The surface this binder covers is a patch of beta strands and adjoining loops, running out to the C-terminal tail of a DUF1636 domain-containing protein from Roseobacteraceae. The binder, a 91-residue miniprotein, meets it mainly with its first helix and fourth strand. All structures and binding effects here are computed, and none has been checked by experiment.

Target: MTAILHLCATCRPGVETGPLRDALPEGVELRLHECLNACGKPVALSVQGRGTGYLFAGVDPVEDAADIAATARTYMAAPGGAIEDARPCGRLRFCLIGRLPAI

Starting binder: SFFKEVLFKIMIMARMMLHEAAKKGSKKALREFVRRAKRRARRMAGSRYKVDITAEPKKDGSFVAYIYIDGRKMLRMEADKFGMVDVERYQ

Structure prediction before any mutation:
Amino acid sequence: MTAILHLCATCRPGVETGPLRDALPEGVELRLHECLNACGKPVALSVQGRGTGYLFAGVDPVEDAADIAATARTYMAAPGGAIEDARPCGRLRFCLIGRLPAI
Amino acid sequence: SFFKEVLFKIMIMARMMLHEAAKKGSKKALREFVRRAKRRARRMAGSRYKVDITAEPKKDGSFVAYIYIDGRKMLRMEADKFGMVDVERYQ
């Protein structure tokens, strides 16, 4: 089982990803993207790779690394990626801005 | 694939920009969304794909936008007056 985390992190130079990379479980691929300055609430994070996806904003890859990792685990365990119980996602529950189609 | 990467980038950019336009709520904000999102999407696609974006206000105050790649409708986005955005992919 795998997941892709898309981090739209270039709205502010120097976003640190080390803590996030250290926290992520096996099977999670982290991809960094230029955000093209659509920067309402940096940092934007999307979880993809299964039957649905999610978009979060205002995420801190350093401070939220553990909650991001927990969200990835929950997503990979959920049938079709559909998270029904978001309590394991910690602070990301409050960062959710929408569900996305699978791409 | 390069197509999936481009579609994903356009989806995220346009979704974020439509959210901001919907919070402002005016027809002017929606027209600016179309102009800016189209320009950025075309930059992401380069010469490989032709991108068009259309949008209209609905009677209930929501905004709907469509994203076309090479003339095919690929994404529909609907934002309510609070800025919540639902995104659908076409086949």

Each step makes substitutions in the baseline, the best design so far. Substituted positions always belong to the binder, and the residues they contact belong to the target.

Step 1 is F8Y + D80S + R89L. Phe8, on the first helix, rests against target His6, His33, Ser46 and Gln48; Arg89, on the fourth strand, touches Pro101 and hydrogen-bonds to the Ala102 backbone; Asp80 has no steady partner. The target is predicted to find this variant a looser partner. Tyr8 hydrogen-bonds to Ser46 and reaches Ile103 but leaves His33, while Leu89 trades its hydrogen bond for Ile103 packing. These contacts do not clearly explain the decline.

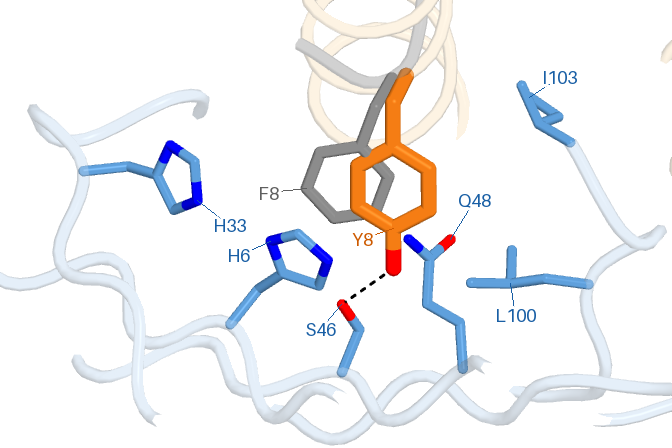
F8Y beside target His6, Ser46 and Gln48, with the old side chain gray, the new one orange and target residues blue. Only one of the repeated predictions is pictured each time, with dashes for its possible hydrogen bonds; the discussion ignores those that don't recur across predictions.

Step 2, F8Y + D86E, changes the same ring along with Asp86, which has no stable contact. Interaction is predicted to be disfavoured. Tyr8 again gains Ser46's hydrogen bond and loses His33, Glu86 finds no partner, and binder Arg89 releases Ala102. The new bond may not repay those losses.

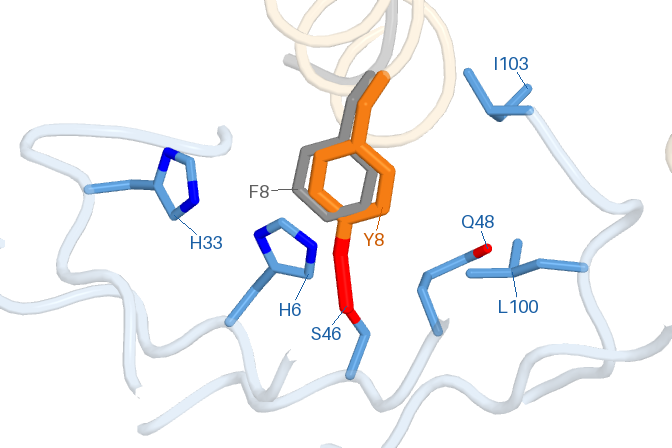
F8Y with target His6, His33, Ser46 and Gln48.

Step 3, F8L + E88A, replaces that ring and Glu88, which only grazes Pro101. Modelled engagement fades. Leu8 keeps His6 and Gln48 and adds Ile103, but misses His33 and Ser46. A flat aromatic probably covers this patch better than a branched chain.

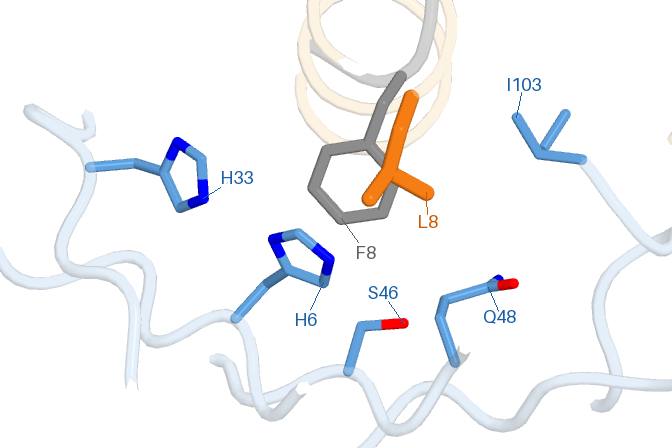
F8L near target His6, Gln48 and Ile103.

Step 4, E5A + E88D + R89D, alters Glu5, salt-bridged to target Arg31, and both Glu88 and Arg89 beside Pro101. The prediction is a much worse binder, with no reliable docking arrangement. Losing the salt bridge or placing a carboxylate against the nonpolar tail could each contribute.

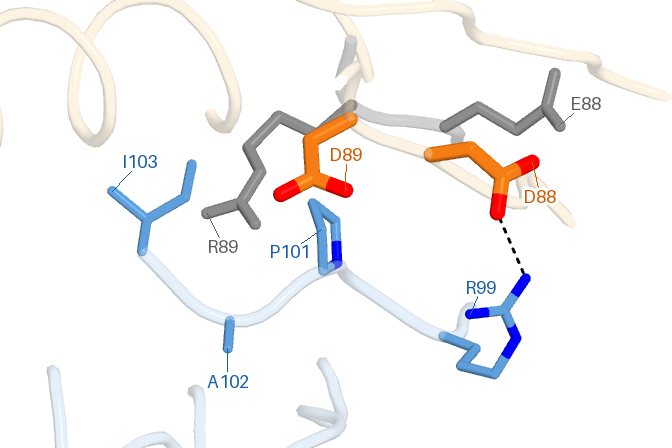
R89D and E88D near target Pro101, Ala102 and Ile103.

Step 5 is I12V + M16W + R89L. On the first helix, Ile12 contacts Leu55 and Met16 contacts Ile97; Arg89 holds Pro101 and Ala102. The complex shows impaired predicted binding. Val12 falls short of Leu55, Trp16 lies against Ala38 and Gly40 instead, and Leu89 retains only Pro101. Withdrawal from the hydrophobic Leu55 and Ile97 is a plausible cost.

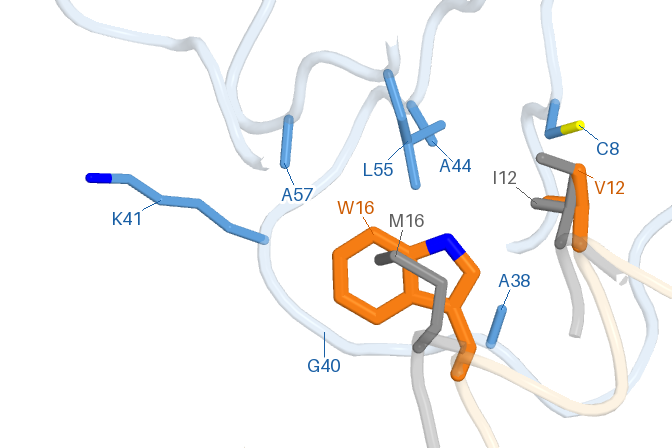
M16W and I12V with target Ala38, Gly40 and Leu55.

Step 6, I12S + R15L, changes two helix residues that lean on Leu55, of which Arg15 also hydrogen-bonds to the Ile97 backbone. The result is predicted to grip far more firmly and becomes the baseline. Leu15 nestles among Leu55, Ile97, Gly98 and Leu100, while Ser12 merely brushes Leu36 and Leu55. Binder Met16 gains Cys39 and Leu55, and binder His19 reaches Ile97, although Phe8 loses Ser46 and Arg89 loses its Ala102 bond. Removing a bulky charge from a hydrophobic patch probably helps, and the small serine may let the helix settle, but their shares cannot be separated.

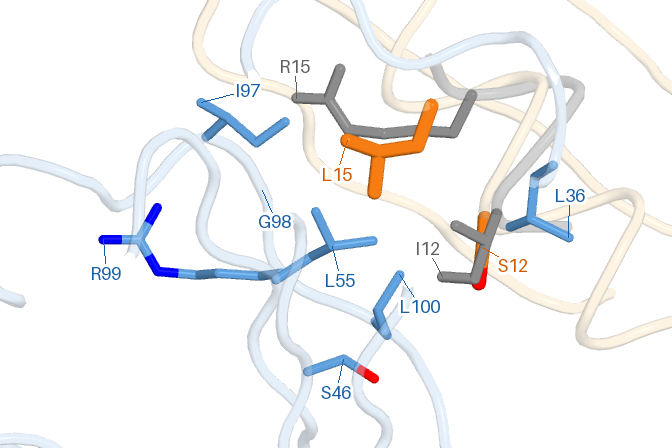
R15L and I12S with target Leu36, Leu55, Ile97 and Leu100.

Step 7 is F8D + M84G + D86E. In this baseline Phe8 touches His6 and Gln48, while on the fourth strand Met84 covers Leu96 and Ile97 and Asp86 forms a salt bridge with Arg99. The target is expected to find this a far looser partner, and the model cannot place it with confidence. Stripping large hydrophobic side chains from both helix and strand likely removes too much packing.

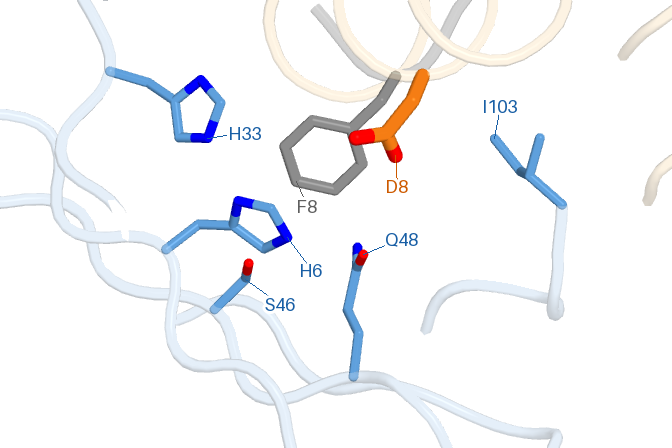
F8D beside target His6 and Gln48.

Step 8, R40D + D86G, replaces Arg40 on the second helix, hydrogen-bonded to the Asn37 backbone, and Asp86, the partner of Arg99. Interaction is strongly disfavoured in the model. Asp40 makes no lasting contact, Gly86 hardly reaches Arg99, and binder Met16 leaves Cys39. Both polar links are gone, and glycine may also loosen the strand.

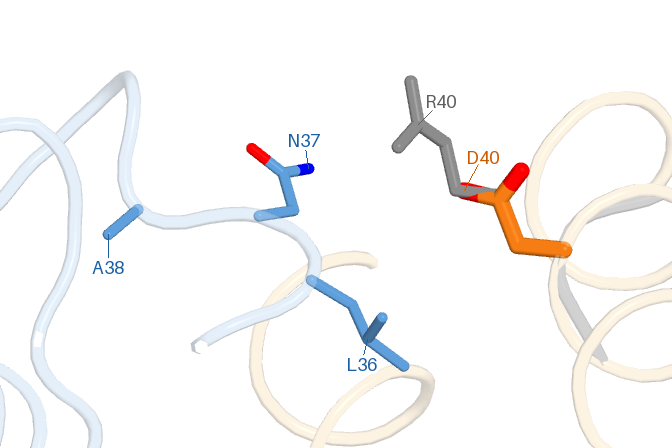
R40D near target Leu36, Asn37 and Ala38.

Step 9 is M11V + M17Y + V85K. On the helix, Met11 lies against Leu100, Pro101 and Ile103, and Met17 against Ala38; the backbone of Val85 hydrogen-bonds to Ile97 and Arg99. Predicted engagement fades sharply, leaving no trustworthy pose. Valine may be too short to replace Met11, and lysine may disturb the strand pairing.

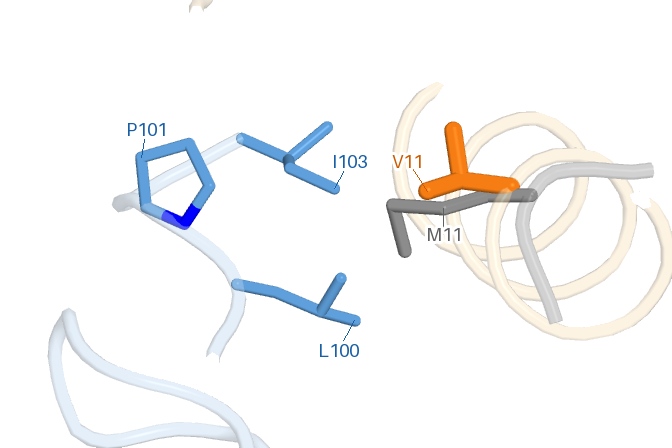
M11V with target Leu100, Pro101 and Ile103.

Step 10, F8A + M16L + G83S, changes Phe8 at His6 and Gln48, Met16 at Cys39 and Leu55, and Gly83, which skims Ile97. This is probably a much worse binder. Leu16 packs broadly against Leu36, Ala44, Leu55 and Ile97, but Ala8 only grazes Ile103 and Ser83 has no partner. Binder Asp86 and Val87 both lose their bonds to Arg99, suggesting that local packing cannot offset a missing ring and a slipping strand.

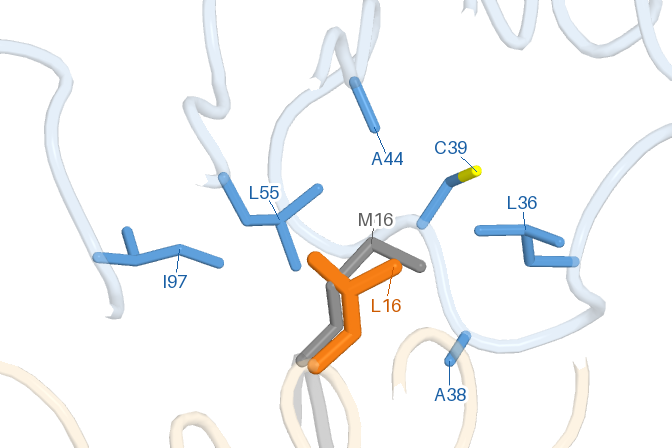
M16L among target Leu36, Ala44, Leu55 and Ile97.

Step 11 is F8Y + L15V + R89L. Phe8 contacts His6 and Gln48, Leu15 fills the patch around Leu55 and Ile97, and Arg89 lies along Pro101 and Ile103. The complex shows improved predicted binding and becomes the baseline. Tyr8 adds Leu100, Ile103 and a hydrogen bond to Ser46; Val15 keeps only Leu55; Leu89 preserves the tail packing without a charge. Binder Glu20 also meets Gly40. F8Y and R89L were part of the unsuccessful step 1, so their value may depend on the surroundings, including the smaller residues now at binder positions 12 and 15.

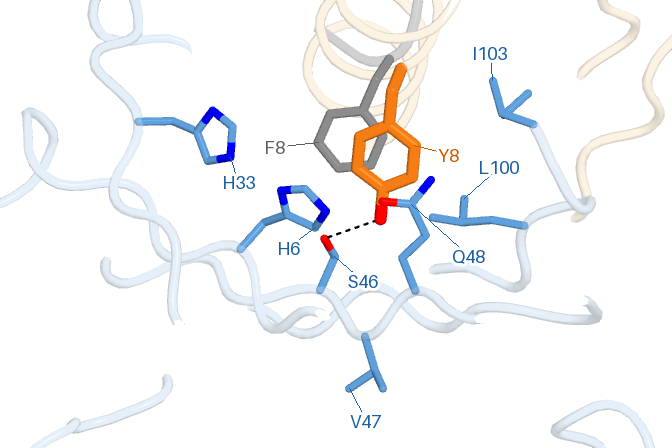
F8Y with target His6, Ser46, Gln48, Leu100 and Ile103.

Step 12, Y8L + R43K + M84E, replaces that tyrosine, Met84 over Leu96 and Ile97, and Arg43, which has no steady contact. The variant is predicted to grip much less firmly. Leu8 keeps only His6, and Glu84 exchanges its packing for a salt bridge to Arg99. An exposed ion pair seems poor compensation for the hydrophobic contact lost at both sites.

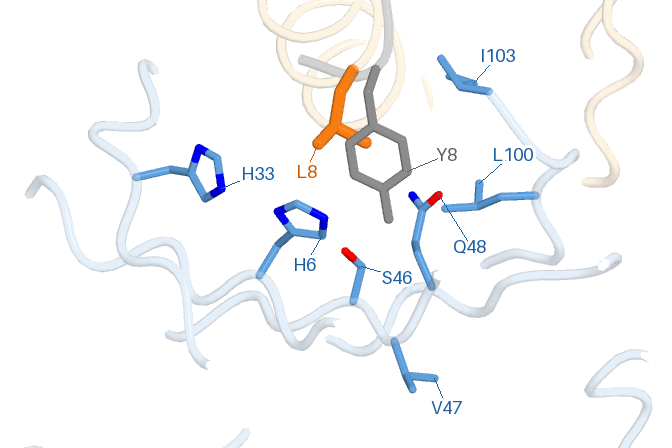
Y8L near target His6, Ser46 and Gln48.

Step 13, Y8T + V15L + R40M, changes Tyr8 with its Ser46 bond, Val15 on Leu55, and Arg40, now just brushing the Asn37 loop. The target should find this a looser partner, by prediction. Leu15 regains Ile97, Gly98 and Leu100, and Met40 meets Leu36, but Thr8 scarcely reaches Gln48 and Ile103. Losing the ring probably outweighs the added packing.

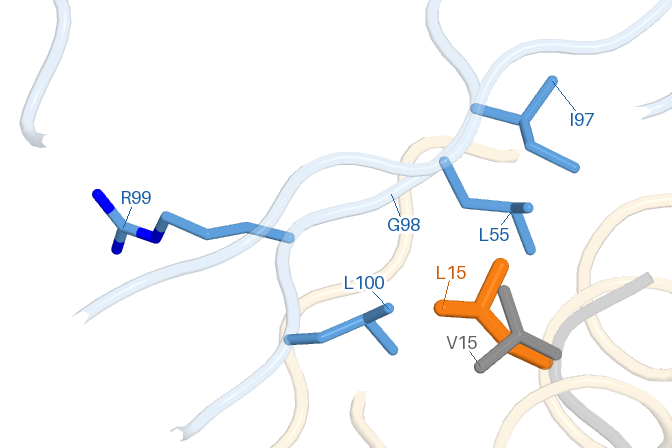
V15L among target Leu55, Ile97, Gly98 and Leu100.

Step 14, Y8F + S12V + Y90N, removes the hydroxyl bonded to Ser46 and changes Ser12, lightly touching Leu55, and Tyr90, a loop residue with no regular partner. Computed interaction is disfavoured. Val12 gains Leu36 and Leu55, yet Phe8 keeps only His6 and Gln48, and binder Leu89 loses Ile103. The hydroxyl may position the ring in this baseline, though valine could also be nudging the helix away.

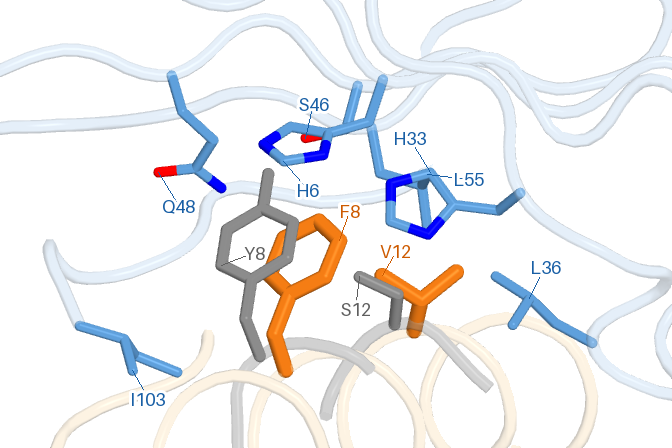
Y8F and S12V with target His6, Leu36, Ser46 and Leu55.

Step 15, E20Q + V87E, alters Glu20, against Gly40, and Val87, which pairs with the Arg99 backbone and contacts Leu100 and Pro101. Engagement likely fades a great deal. Gln20 loses contact, and Glu87 keeps the backbone bond and Pro101 but leaves Leu100, as does binder Met11. A charge probably fits poorly in this nonpolar cluster.

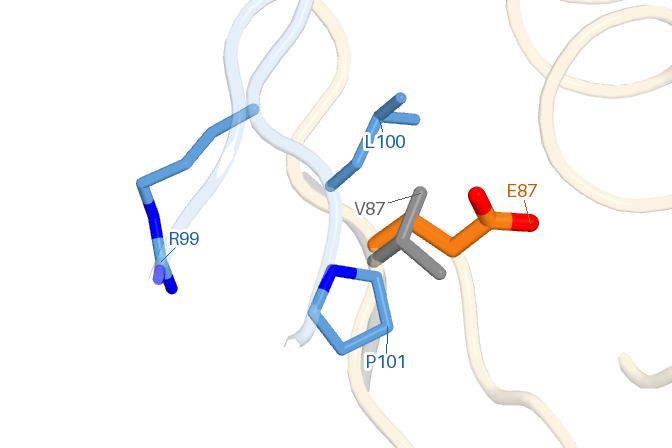
V87E beside target Arg99, Leu100 and Pro101.

Step 16, R36K + R43K + K73L, changes residues on the second helix and third strand that have no steady target contact. The predicted change is neutral, and the baseline stays. The replacements also make no contact; binder Arg40 recovers Asn37 while Tyr8 loses Ile103. This tolerance suggests that R43K contributed little to the loss in step 12.

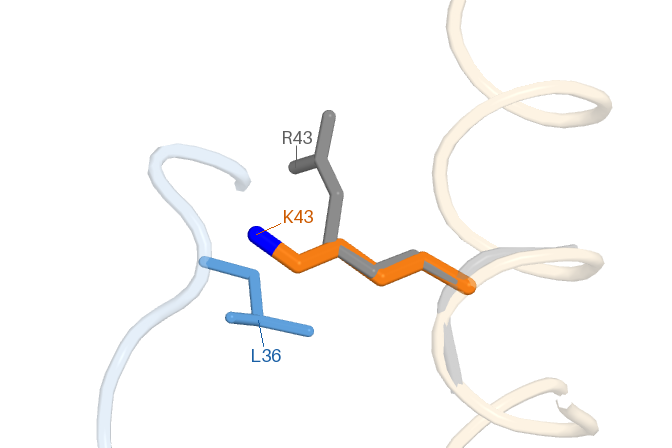
R43K with target Leu36.

Step 17, K4R + Y8E, changes Lys4, on Ile103, and Tyr8, which spans from His6 and Ser46 to the tail. The complex shows severely impaired predicted binding. Arg4 preserves its contact, whereas Glu8 retains only Ile103. Glutamate is the likelier cause, since it can accept hydrogen bonds but offers no broad ring surface.

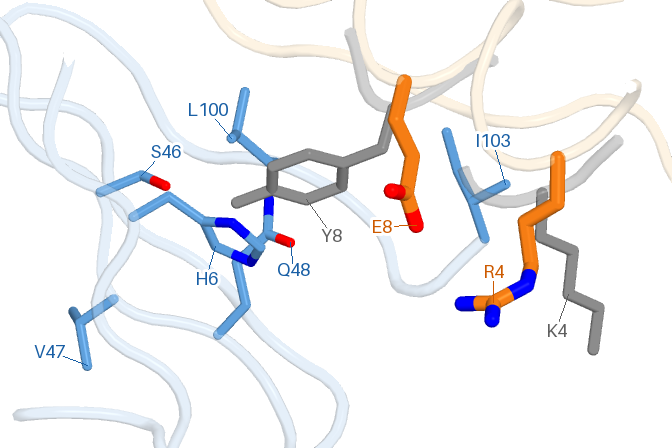
Y8E and K4R near target His6, Ser46, Gln48 and Ile103.

Step 18, R43E + V85E, changes the unengaged Arg43 and Val85, whose backbone pairs with Ile97 and Arg99. The modelled grip is far less firm. Neither glutamate holds the target, and binder Asp86 and Val87 lose their bonds to Arg99. Valine favours strand geometry, so a side-chain change can plausibly undo backbone pairing, consistent with step 9.

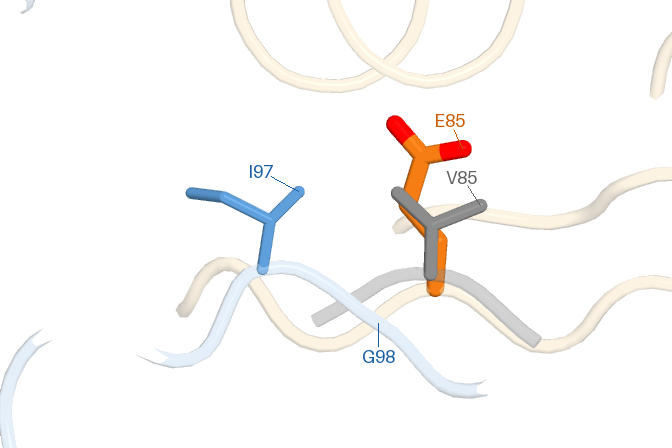
V85E near target Ile97 and Gly98.

Step 19, R43M + G83D, replaces Arg43 again and Gly83, at the edge of Ile97. The target is predicted to find this a looser partner. Neither new residue makes steady contact, binder Tyr8 loses Ile103, and binder Met84 gains Gly98. These small shifts leave the cause unclear.

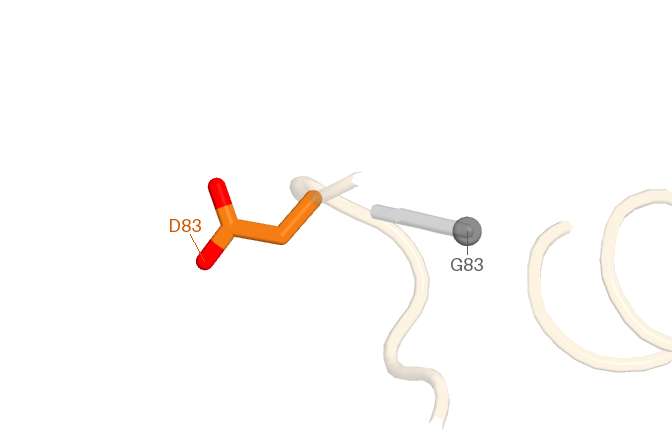
G83D, with the old binder laid onto the new pose and no target residue close enough to draw.

The best design is that of step 11, carrying F8Y + I12S + R15V + R89L relative to the start. It is predicted to bind far better than the starting binder, with a confidently modelled interface.

Final binder: SFFKEVLYKIMSMAVMMLHEAAKKGSKKALREFVRRAKRRARRMAGSRYKVDITAEPKKDGSFVAYIYIDGRKMLRMEADKFGMVDVELYQ

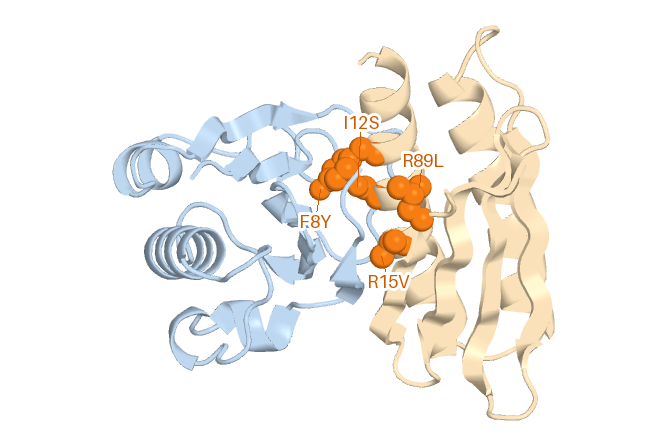
The final complex, with the target pale blue, the binder pale orange and side chains that differ from the start as orange spheres.

For this target, the predictions favour a helix with largely hydrophobic contacts beside a strand paired to target Ile97 and Arg99, although no substitution was tested alone. Binder position 8 suits an aromatic ring, in the final setting a tyrosine that reaches Ser46. Position 15 suits valine or leucine against Leu55, with a small serine at 12. Met11, Val87 and Leu89 cover the target's Leu100, Pro101 and Ile103, while Met16 and Met17 meet the loop around Ala38 and Cys39. Along the strand, the models favour keeping Met84 over Leu96 and Ile97, Val85 for backbone pairing, and Asp86 opposite Arg99. They argue against small or acidic residues at 8, arginine at 15, and charges at 84, 85 or 87, even where a new salt bridge is on offer.